Our target is a bacterial VOC domain-containing protein, and the sequence we use may be just one domain of it. The site is a stretch of helix and the loop that follows, with a neighbouring strand region at one side. Our binder is an antibody Fv, with VH and VL each numbered sequentially.

The target: MKSNVAHIYLYVSDLKNSYGFYSKFLTFLDYRETVNKDWGFAFNNGGTSIWFEKARPGYVEKGYHRKRIGLNHLAFRVNSKEEVDKFYTEFLNANEIPTLYETPKPFPEYEEGYYAVYFEDPDRIKLEVAYYP

The starting antibody: VH: DVQLQESGPSLVKPSQTLSLTCSVTGDSVSLRLWSWIRKFPGNRLEYMGYVDTRGDTYYNPSLKSRISITRDTSKNQYYLDLNSVTTEDTATYYCANMKNGYWGQGTLVTVSA VL: DIVLTQSPATLSVTPGNSVSLSCRASQSVLNAVHWYQQKSHESPRLLIKYASTRVSGIPSRFRGRGRGTRFRLSINSVETEDFGMYFCQQKFRNTYTFGGGTKLEIK

In silico complex, binder last:
């Protein structure tokens, strides 16, 4: 029996702010908007859906932190080093979104040919766009 | 119509802290990446650092131990503090939004005894 | 750190002639090089962004090209208002670096 991740569901602190970020980000990666409601939104690329909802009252204050137990980051795989560079230049750098770990760069310690860029969403959720053979 | 204006002292003594203010009109300090740049007497430009939309800062490594950039979104201003200055810090200081090419007119700061 | 080396340091030219200014990066910065002009007693003026994209209002005689480590700014038929300092500037990843500049002066 084989399976794939069907969907991922994220709480965010400010729905409008996160929509502004994720609609550009995910559209660049050829996701399409499937839900846009007062309570949340979602995008799909034909395989996996990504859902976003405003965190409930009382659960916003501590925020997200990638070093707490839970989600460390989400990674999106692309088909070449050149696609990582295009994503960096045309989306991240063009929109003045800072990157983490002095990326984009190779990560040979993960495996030969691994090339990635790391960044954050508005809640500091860590995101990665990567190529690896 | 976006305008940036530097303000602060034109003369600072060695070992003191150089402190400058950039006042922004026509745009919100909270919505852009805002930079400090300086021009030395020999026409060399040096990028000093920026503050981003979340209030995070990034500094030129050569200045990292002495520089602080902060902002006050309620006053629509951001600030430069450069500690322990020497005569080599004499320069014209600019505030800027690099992406859109918005620059202040610059302010000359002389460091001398 | 990424170092930008501009050459030549000074270019003397007669108005009407064309020039080319060089900028070399110590490591690849993809297309993330921008070009500024600074005339005496003025703030820097952005001319070209992302190696080759002219900013709105910049005359077509200014053209940029390059990718990776080697970049050039060309000025066809230099006009008298073009004299001054020219800087390349990179913003790759999270830091900015300026080149040392090229002074364009009348021959």
């Amino acid at each position: 029996m084989k399976s794939n991740v069907a969907h991922i569901y994220l709480y965010v602190s400010d729905l409008k702010n996160s929509y502004g970020f994720y609609s550009k980000f995910l559209t660049f990666l050829d996701y399409r908007e499937t839900v846009n409601k007062d309570w949340g939104f979602a995008f799909n690329n034909g395989g996996t859906s990504i859902w976003f909802e405003k965190a409930r009252p009382g659960y916003v204050e501590k925020g997200y932190h990638r070093k707490r137990i839970g989600l460390n980051h989400l990674a999106f795989r692309v088909n070449s080093k050149e696609e990582v560079d295009k994503f960096y230049t045309e989306f991240l750098n063009a929109n003045e979104i800072p990157t983490l770990y002095e990326t984009p760069k190779p990560f040979p310690e993960y495996e030969e040919g691994y090339y990635a860029v790391y960044f954050e969403d508005p809640d500091r959720i860590k995101l990665e766009v990567a190529y690896y053979p | 119509d976006v305008q940036l204006q530097e303000s602060g002292p034109s003369l600072v003594k060695p070992s003191q802290t150089l402190s400058l203010t950039c006042s922004v009109t026509g745009d919100s300090v909270s919505l852009r990446l805002w930079s400090w740049i300086r021009k030395f007497p020999g026409n060399r430009l040096e990028y000093m650092g920026y503050v981003d939309t979340r209030g995070d800062t990034y500094y030129n490594p050569s200045l990292k131990s002495r520089i602080s950039i902060t902002r006050d979104t309620s006053k629509n201003q951001y600030y430069l503090d450069l500690n322990s200055v020497t005569t080599e810090d004499t320069a014209t200081y600019y505030c800027a939004n690099m992406k859109n090419g918005y620059w202040g007119q610059g302010t000359l700061v002389t460091v001398s005894a | 750190d990424i170092v930008l080396t501009q050459s030549p340091a000074t270019l003397s030219v007669t108005p009407g002639n064309s020039v080319s200014l060089s900028c070399r990066a110590s490591q690849s910065v993809l297309n993330a090089v921008h070009w500024y002009q600074q005339k005496s007693h003025e703030s820097p003026r952005l001319l070209i962004k992302y190696a080759s994209t002219r900013v709105s209002g910049i005359p077509s005689r200014f053209r940029g090209r390059g990718r990776g480590t080697r970049f050039r700014l060309s000025i066809n038929s230099v006009e008298t208002e073009d004299f001054g300092m020219y800087f390349c500037q990179q913003k790759f990843r999270n830091t900015y670096t300026f080149g040392g500049g090229t002074k364009l002066e009348i021959k």

At the outset, VL covers the target helix around Tyr88 and Asn93 and the loop out to Pro104, while VH meets target Glu96, Pro98, Glu120 and Arg124. Every structure and outcome here is a computed prediction, untested by experiment. Each trial mutates the baseline, our best design so far, and is compared with it.

## Trial 1: VH 54 and 101

We begin with VH Arg54→His + VH Gly101→Asp, and predicted affinity is about the same. In CDR-H2, Arg54 forms a salt bridge with target Glu120 but also sits beside the like charge of target Arg124. Histidine gives up both, packing against target Pro122 and Arg124 and hydrogen bonding with Asp121 and Arg124. That may be an even trade. VH 101 has no steady contact either way. We keep the baseline.

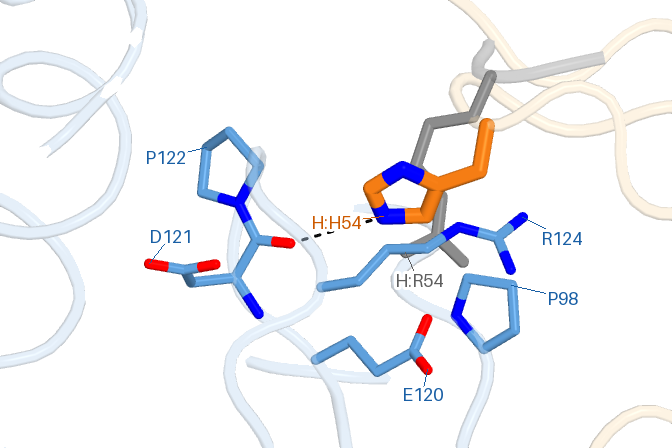
VH Arg54→His, with the old side chain gray, the new one orange, and target residues including Glu120, Asp121, Pro122 and Arg124 blue. Dashes in these pictures mark polar contacts in a single prediction; the text goes by what most predictions agree on, which may be fewer bonds.

## Trial 2: VL 92 and 93

VL Phe92→Glu + VL Arg93→Val is predicted to impair binding severely. Look at what these CDR-L3 residues do in the baseline. Phe92 packs against target Tyr88 and Pro104, while Arg93 lies along Glu102 and Thr103 and hydrogen bonds to that loop's backbone. The variant has no reliable pose. Charge on a nonpolar patch could be responsible, as could valine's short reach, and we discard both.

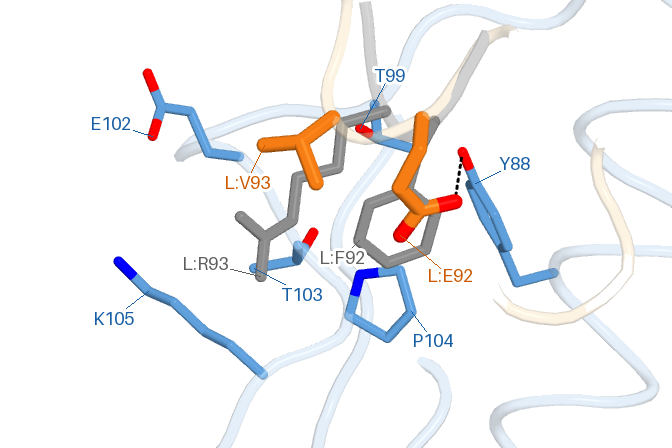
VL Phe92→Glu + VL Arg93→Val, with target Tyr88, Glu102, Thr103 and Pro104.

## Trial 3: VL 92 and 96

With VL Phe92→Asn + VL Tyr96→Glu, predicted affinity is far lower. The antibody cannot be placed with confidence, so we reason from the old contacts. Asparagine removes the aromatic ring from target Tyr88 and Pro104, and glutamate brings negative charge to a position that grazes target Glu96. Either could hurt, and neither is kept.

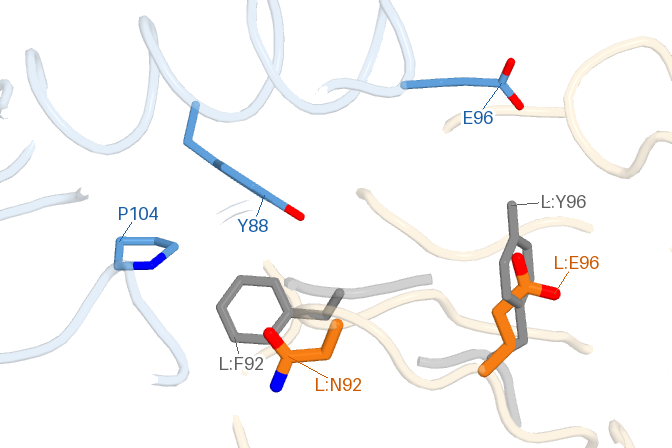
VL Phe92→Asn + VL Tyr96→Glu laid onto the baseline's pose, with target Tyr88, Glu96 and Pro104.

## Trial 4: VL 30 and 91

VL Leu30→Ile + VL Lys91→Ser leaves predicted binding essentially unchanged. In CDR-L1, isoleucine retains leucine's packing on target Asp85 and Thr89 but loses Tyr88. Serine preserves the hydrogen bonding to target Asn93 and adds a backbone bond to Tyr88. Position 91 apparently can manage without a long, charged side chain. The baseline stays.

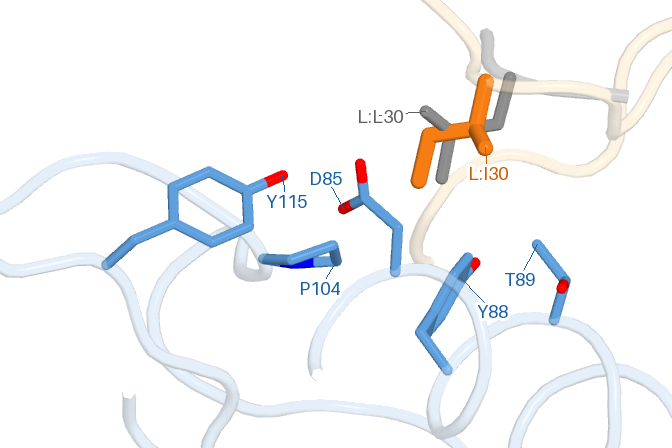
VL Leu30→Ile, with target Asp85, Tyr88 and Thr89.

## Trial 5: VH 58 and VL 91

Next is VH Tyr58→Gln + VL Lys91→Arg, predicted to bind about as well as the baseline. Glutamine loses the tyrosine's packing on target Pro98. Arginine holds target Asn93 through its backbone alone, where lysine also uses its side chain. New packing elsewhere, including VL Arg93 on target Pro104, may compensate. We carry neither forward.

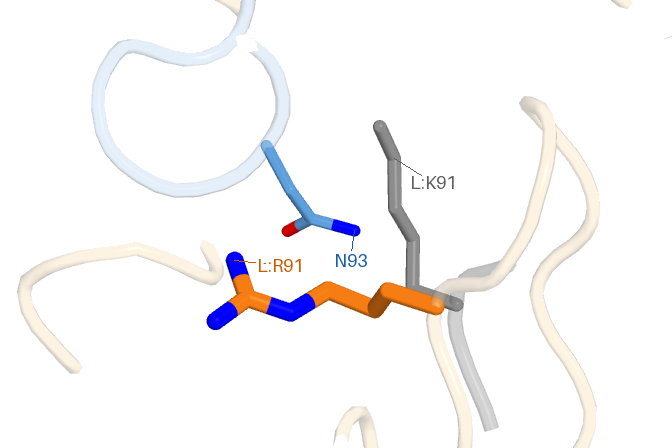
VL Lys91→Arg, with target Asn93.

## Trial 6: VH 54 and VL 32

VH Arg54→His + VL Ala32→Val is predicted to improve binding. Histidine again packs on target Pro122 and Arg124, removing both the salt bridge and the like-charge pairing. Valine lightly touches target Tyr88, Thr89 and Asn93, where alanine only brushes Asn93, and VL Tyr50 now packs on and hydrogen bonds to Asn93. Since histidine brought no gain with a different partner, a snugger fit around the helix is a plausible explanation, though valine is not tested alone. This becomes our baseline.

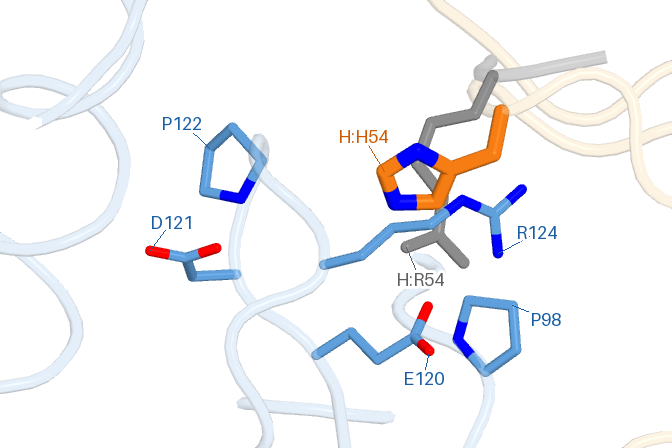
VH Arg54→His, with target Glu120, Pro122 and Arg124.

## Trial 7: VH 101 and VL 91

For VH Gly101→Asp + VL Lys91→Arg, predicted affinity is higher. Yet Asp101 makes no steady contact, and Arg91 simply keeps the backbone bond to target Asn93. The changes are nearby: VH Lys99 exchanges a hydrogen bond to target Ala94 for one to Glu96, and VL Arg93 packs on Pro104. Each mutation appeared earlier in a neutral pair, so context seems to matter. We adopt both.

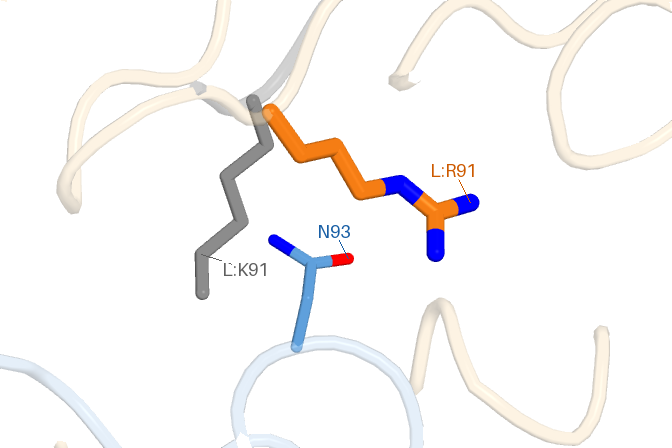
VL Lys91→Arg, with target Asn93.

## Trial 8: VH 98 and VL 55

VH Met98→Leu + VL Val55→Glu makes no real difference to predicted binding. Leucine, like methionine, only skims target Glu96 from CDR-H3, and VL 55 stays out of steady contact. Packing on target Pro98 is lost by VL Asn94 and gained by VH Tyr50. The baseline stands.

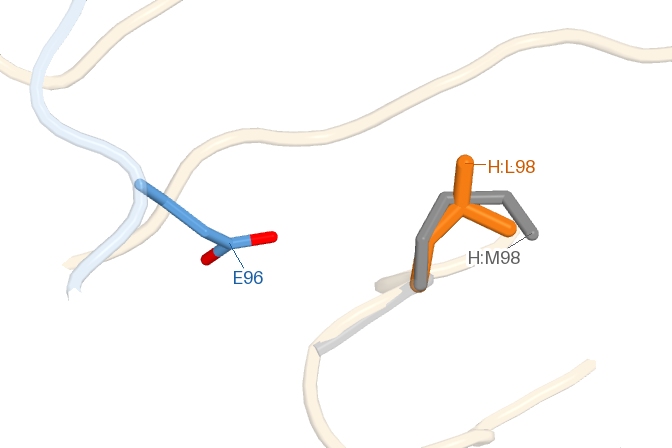
VH Met98→Leu, with target Glu96.

## Trial 9: VH 33 and VL 30

VH Leu33→Phe + VL Leu30→Ser is predicted to bind far worse. In the baseline, VH Leu33 rests against target Glu96, and VL Leu30 covers Asp85, Tyr88 and Thr89. No dependable pose emerges for the variant. Phenylalanine may crowd its spot, or serine may be too small and polar to cover the helix as leucine and isoleucine do. Both leucines stay.

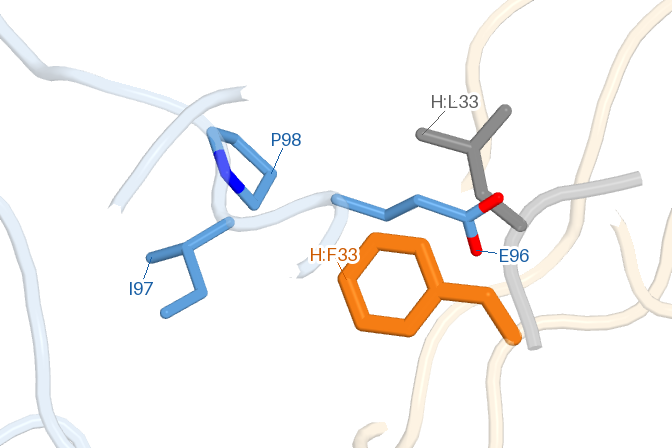
VH Leu33→Phe, with target Glu96, Ile97 and Pro98.

## Trial 10: VL 50 and 92

With VL Tyr50→Ile + VL Phe92→Trp, predicted affinity holds roughly steady. Isoleucine, in CDR-L2, loses tyrosine's hydrogen bonds to target Asn93 and Ala94, although VL Val32 now packs on Asn93. Tryptophan covers target Tyr88 and Pro104 as phenylalanine does. Set beside the variants carrying glutamate or asparagine there, this suggests that position 92 suits an aromatic ring. We leave the baseline as it is.

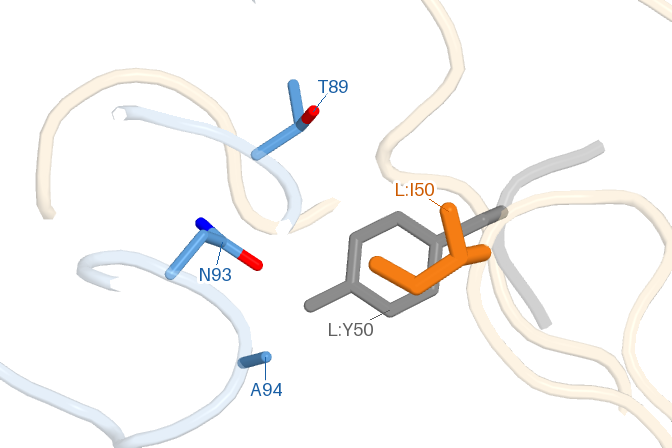
VL Tyr50→Ile, with target Thr89, Asn93 and Ala94.

## Trial 11: VH 52 and 54

Predicted affinity is lower with VH Asp52→Glu + VH His54→Asn. Glutamate still packs on target Pro98. In the current baseline, His54 packs on target Pro122 and Arg124 and hydrogen bonds with Asp121 and Arg124, whereas asparagine makes only glancing contact with Glu120 and Arg124. VH Asn97 also loses its bond to target Glu96. Losing the ring is a likely cost, though we cannot clear the glutamate. Both are dropped.

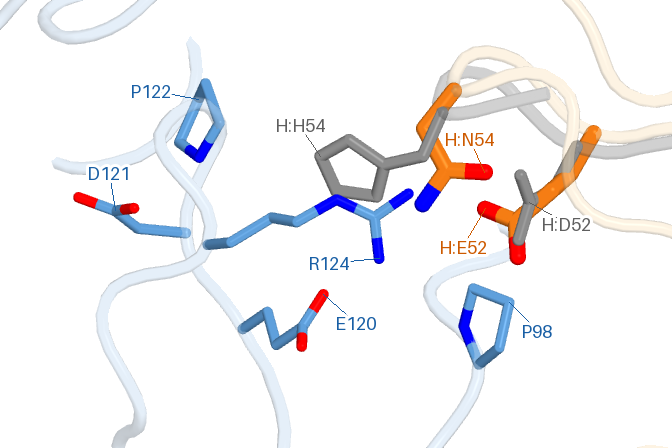
VH Asp52→Glu + VH His54→Asn, with target Pro98, Asp121, Pro122 and Arg124.

## Trial 12: VL 32 and 94

VL Val32→Leu + VL Asn94→Arg is predicted to impair binding greatly. Leucine packs more fully on target Tyr88, Thr89 and Asn93, but VL Tyr50 loses its hydrogen bonds, perhaps through crowding. Meanwhile, Asn94 packs on target Pro98 and Thr99 and bonds to the Thr99 backbone, and arginine keeps none of this. Because losing Tyr50's bonds was tolerated earlier, we might suspect position 94 more. We keep neither mutation.

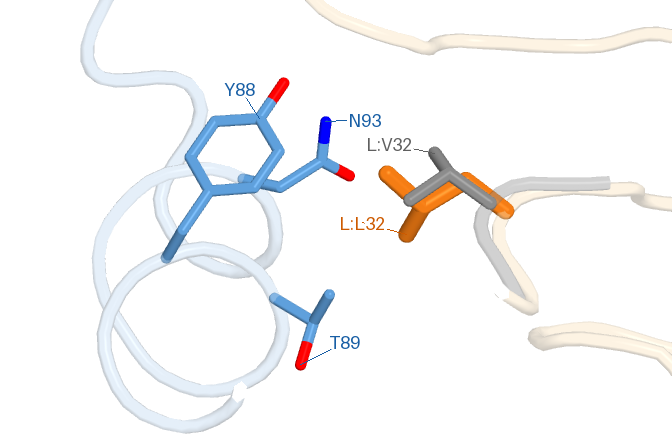
VL Val32→Leu, with target Tyr88, Thr89 and Asn93.

## Trial 13: VH 98 and VL 96

VH Met98→Leu + VL Tyr96→Arg is predicted to bind better. The contacts do not explain it: Leu98 still just brushes target Glu96, VL 96 has no steady contact before or after, and VL Arg93 loses its packing on Pro104. Leu98 was part of a neutral pair earlier, which hints at the arginine, perhaps through longer-range attraction to target Glu96. Both enter the baseline.

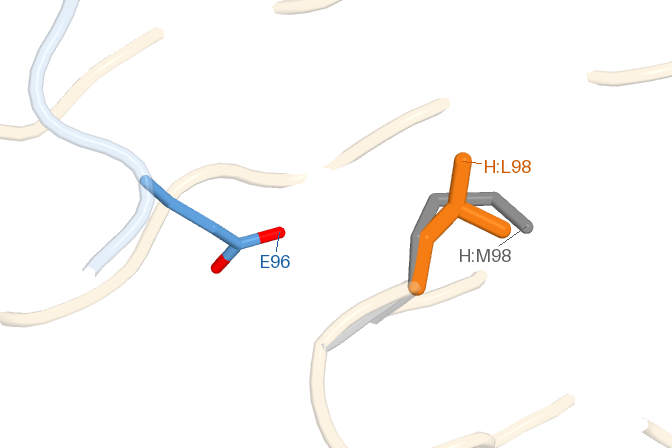
VH Met98→Leu, with target Glu96.

## Trial 14: VH 98 and VL 93

With VH Leu98→Tyr + VL Arg93→Tyr, predicted affinity is much lower. Leu98 has little contact to lose, though a bulky ring might not fit there. Arg93 has far more, bonding with target Tyr88 and the backbone of Glu102 and Pro104. As in the earlier pair that replaced it, the pose becomes uncertain, suggesting that its long, hydrogen-donating side chain matters. The baseline is unchanged.

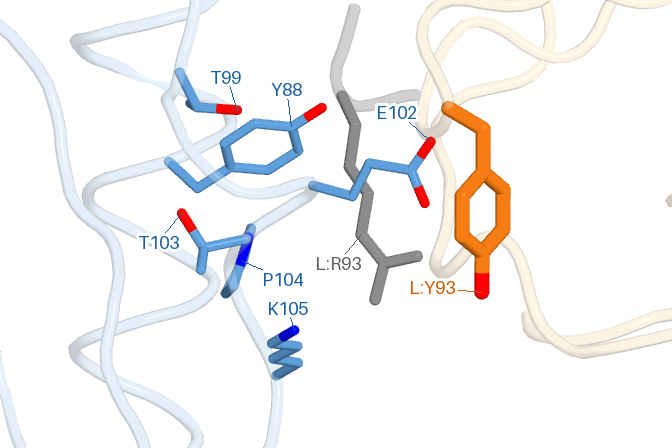
VL Arg93→Tyr, with target Tyr88, Glu102, Thr103 and Pro104.

## Trial 15: VH 97 and VL 31

VH Asn97→Asp + VL Asn31→Gln yields about the same predicted affinity. Aspartate replaces a hydrogen bond to target Glu96 with a like-charge pairing. The longer glutamine packs on target Thr89, as VL Tyr50 now does, while VL Leu30 lets go of it. These shifts may cancel, and we retain the baseline.

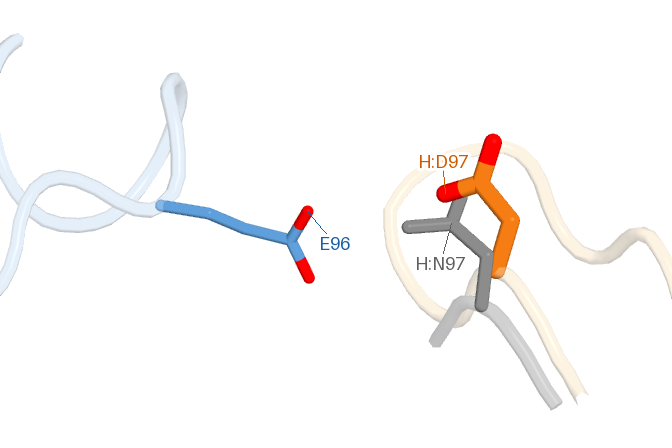
VH Asn97→Asp, with target Glu96.

## What this target wants

Our best design comes from trial 13 and is predicted to bind far better than the start, with a confidently modelled interface. It carries VH Arg54→His + Met98→Leu + Gly101→Asp and VL Ala32→Val + Lys91→Arg + Tyr96→Arg.

Its sequence: VH: DVQLQESGPSLVKPSQTLSLTCSVTGDSVSLRLWSWIRKFPGNRLEYMGYVDTHGDTYYNPSLKSRISITRDTSKNQYYLDLNSVTTEDTATYYCANLKNDYWGQGTLVTVSA VL: DIVLTQSPATLSVTPGNSVSLSCRASQSVLNVVHWYQQKSHESPRLLIKYASTRVSGIPSRFRGRGRGTRFRLSINSVETEDFGMYFCQQRFRNTRTFGGGTKLEIK

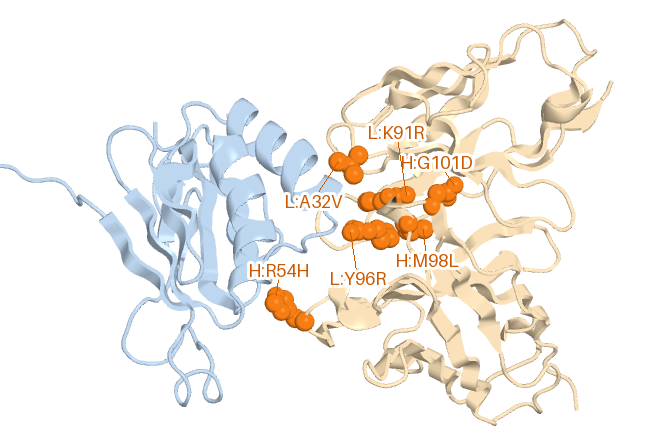
The whole final complex, with the target pale blue, the antibody pale orange and the side chains that differ from the start as orange spheres.

Remembering that every mutation came in a pair, what do the predictions favor? In CDR-L3, they favor an aromatic at VL 92 against target Tyr88 and Pro104, arginine at VL 93 along the Glu102 loop, and asparagine at VL 94 to bond with the Thr99 backbone. Over the helix, they favor a leucine-sized hydrophobe at VL 30 and a modest valine at VL 32, while VL 50 and 91 appear more forgiving.

On the VH side, they favor histidine at 54 against target Pro122 and Arg124, beside Asp56 and its salt bridge to Arg124. Target Glu96 is met by VH Leu33, Asn97 and Lys99. The preferred design also has VL Arg96 and VH Asp101, though neither makes steady contact.

The predictions argue against polar replacements at VL 30 or 92, removing VL Arg93 or Asn94, and possibly extra bulk at VH 33, VH 98 or VL 32.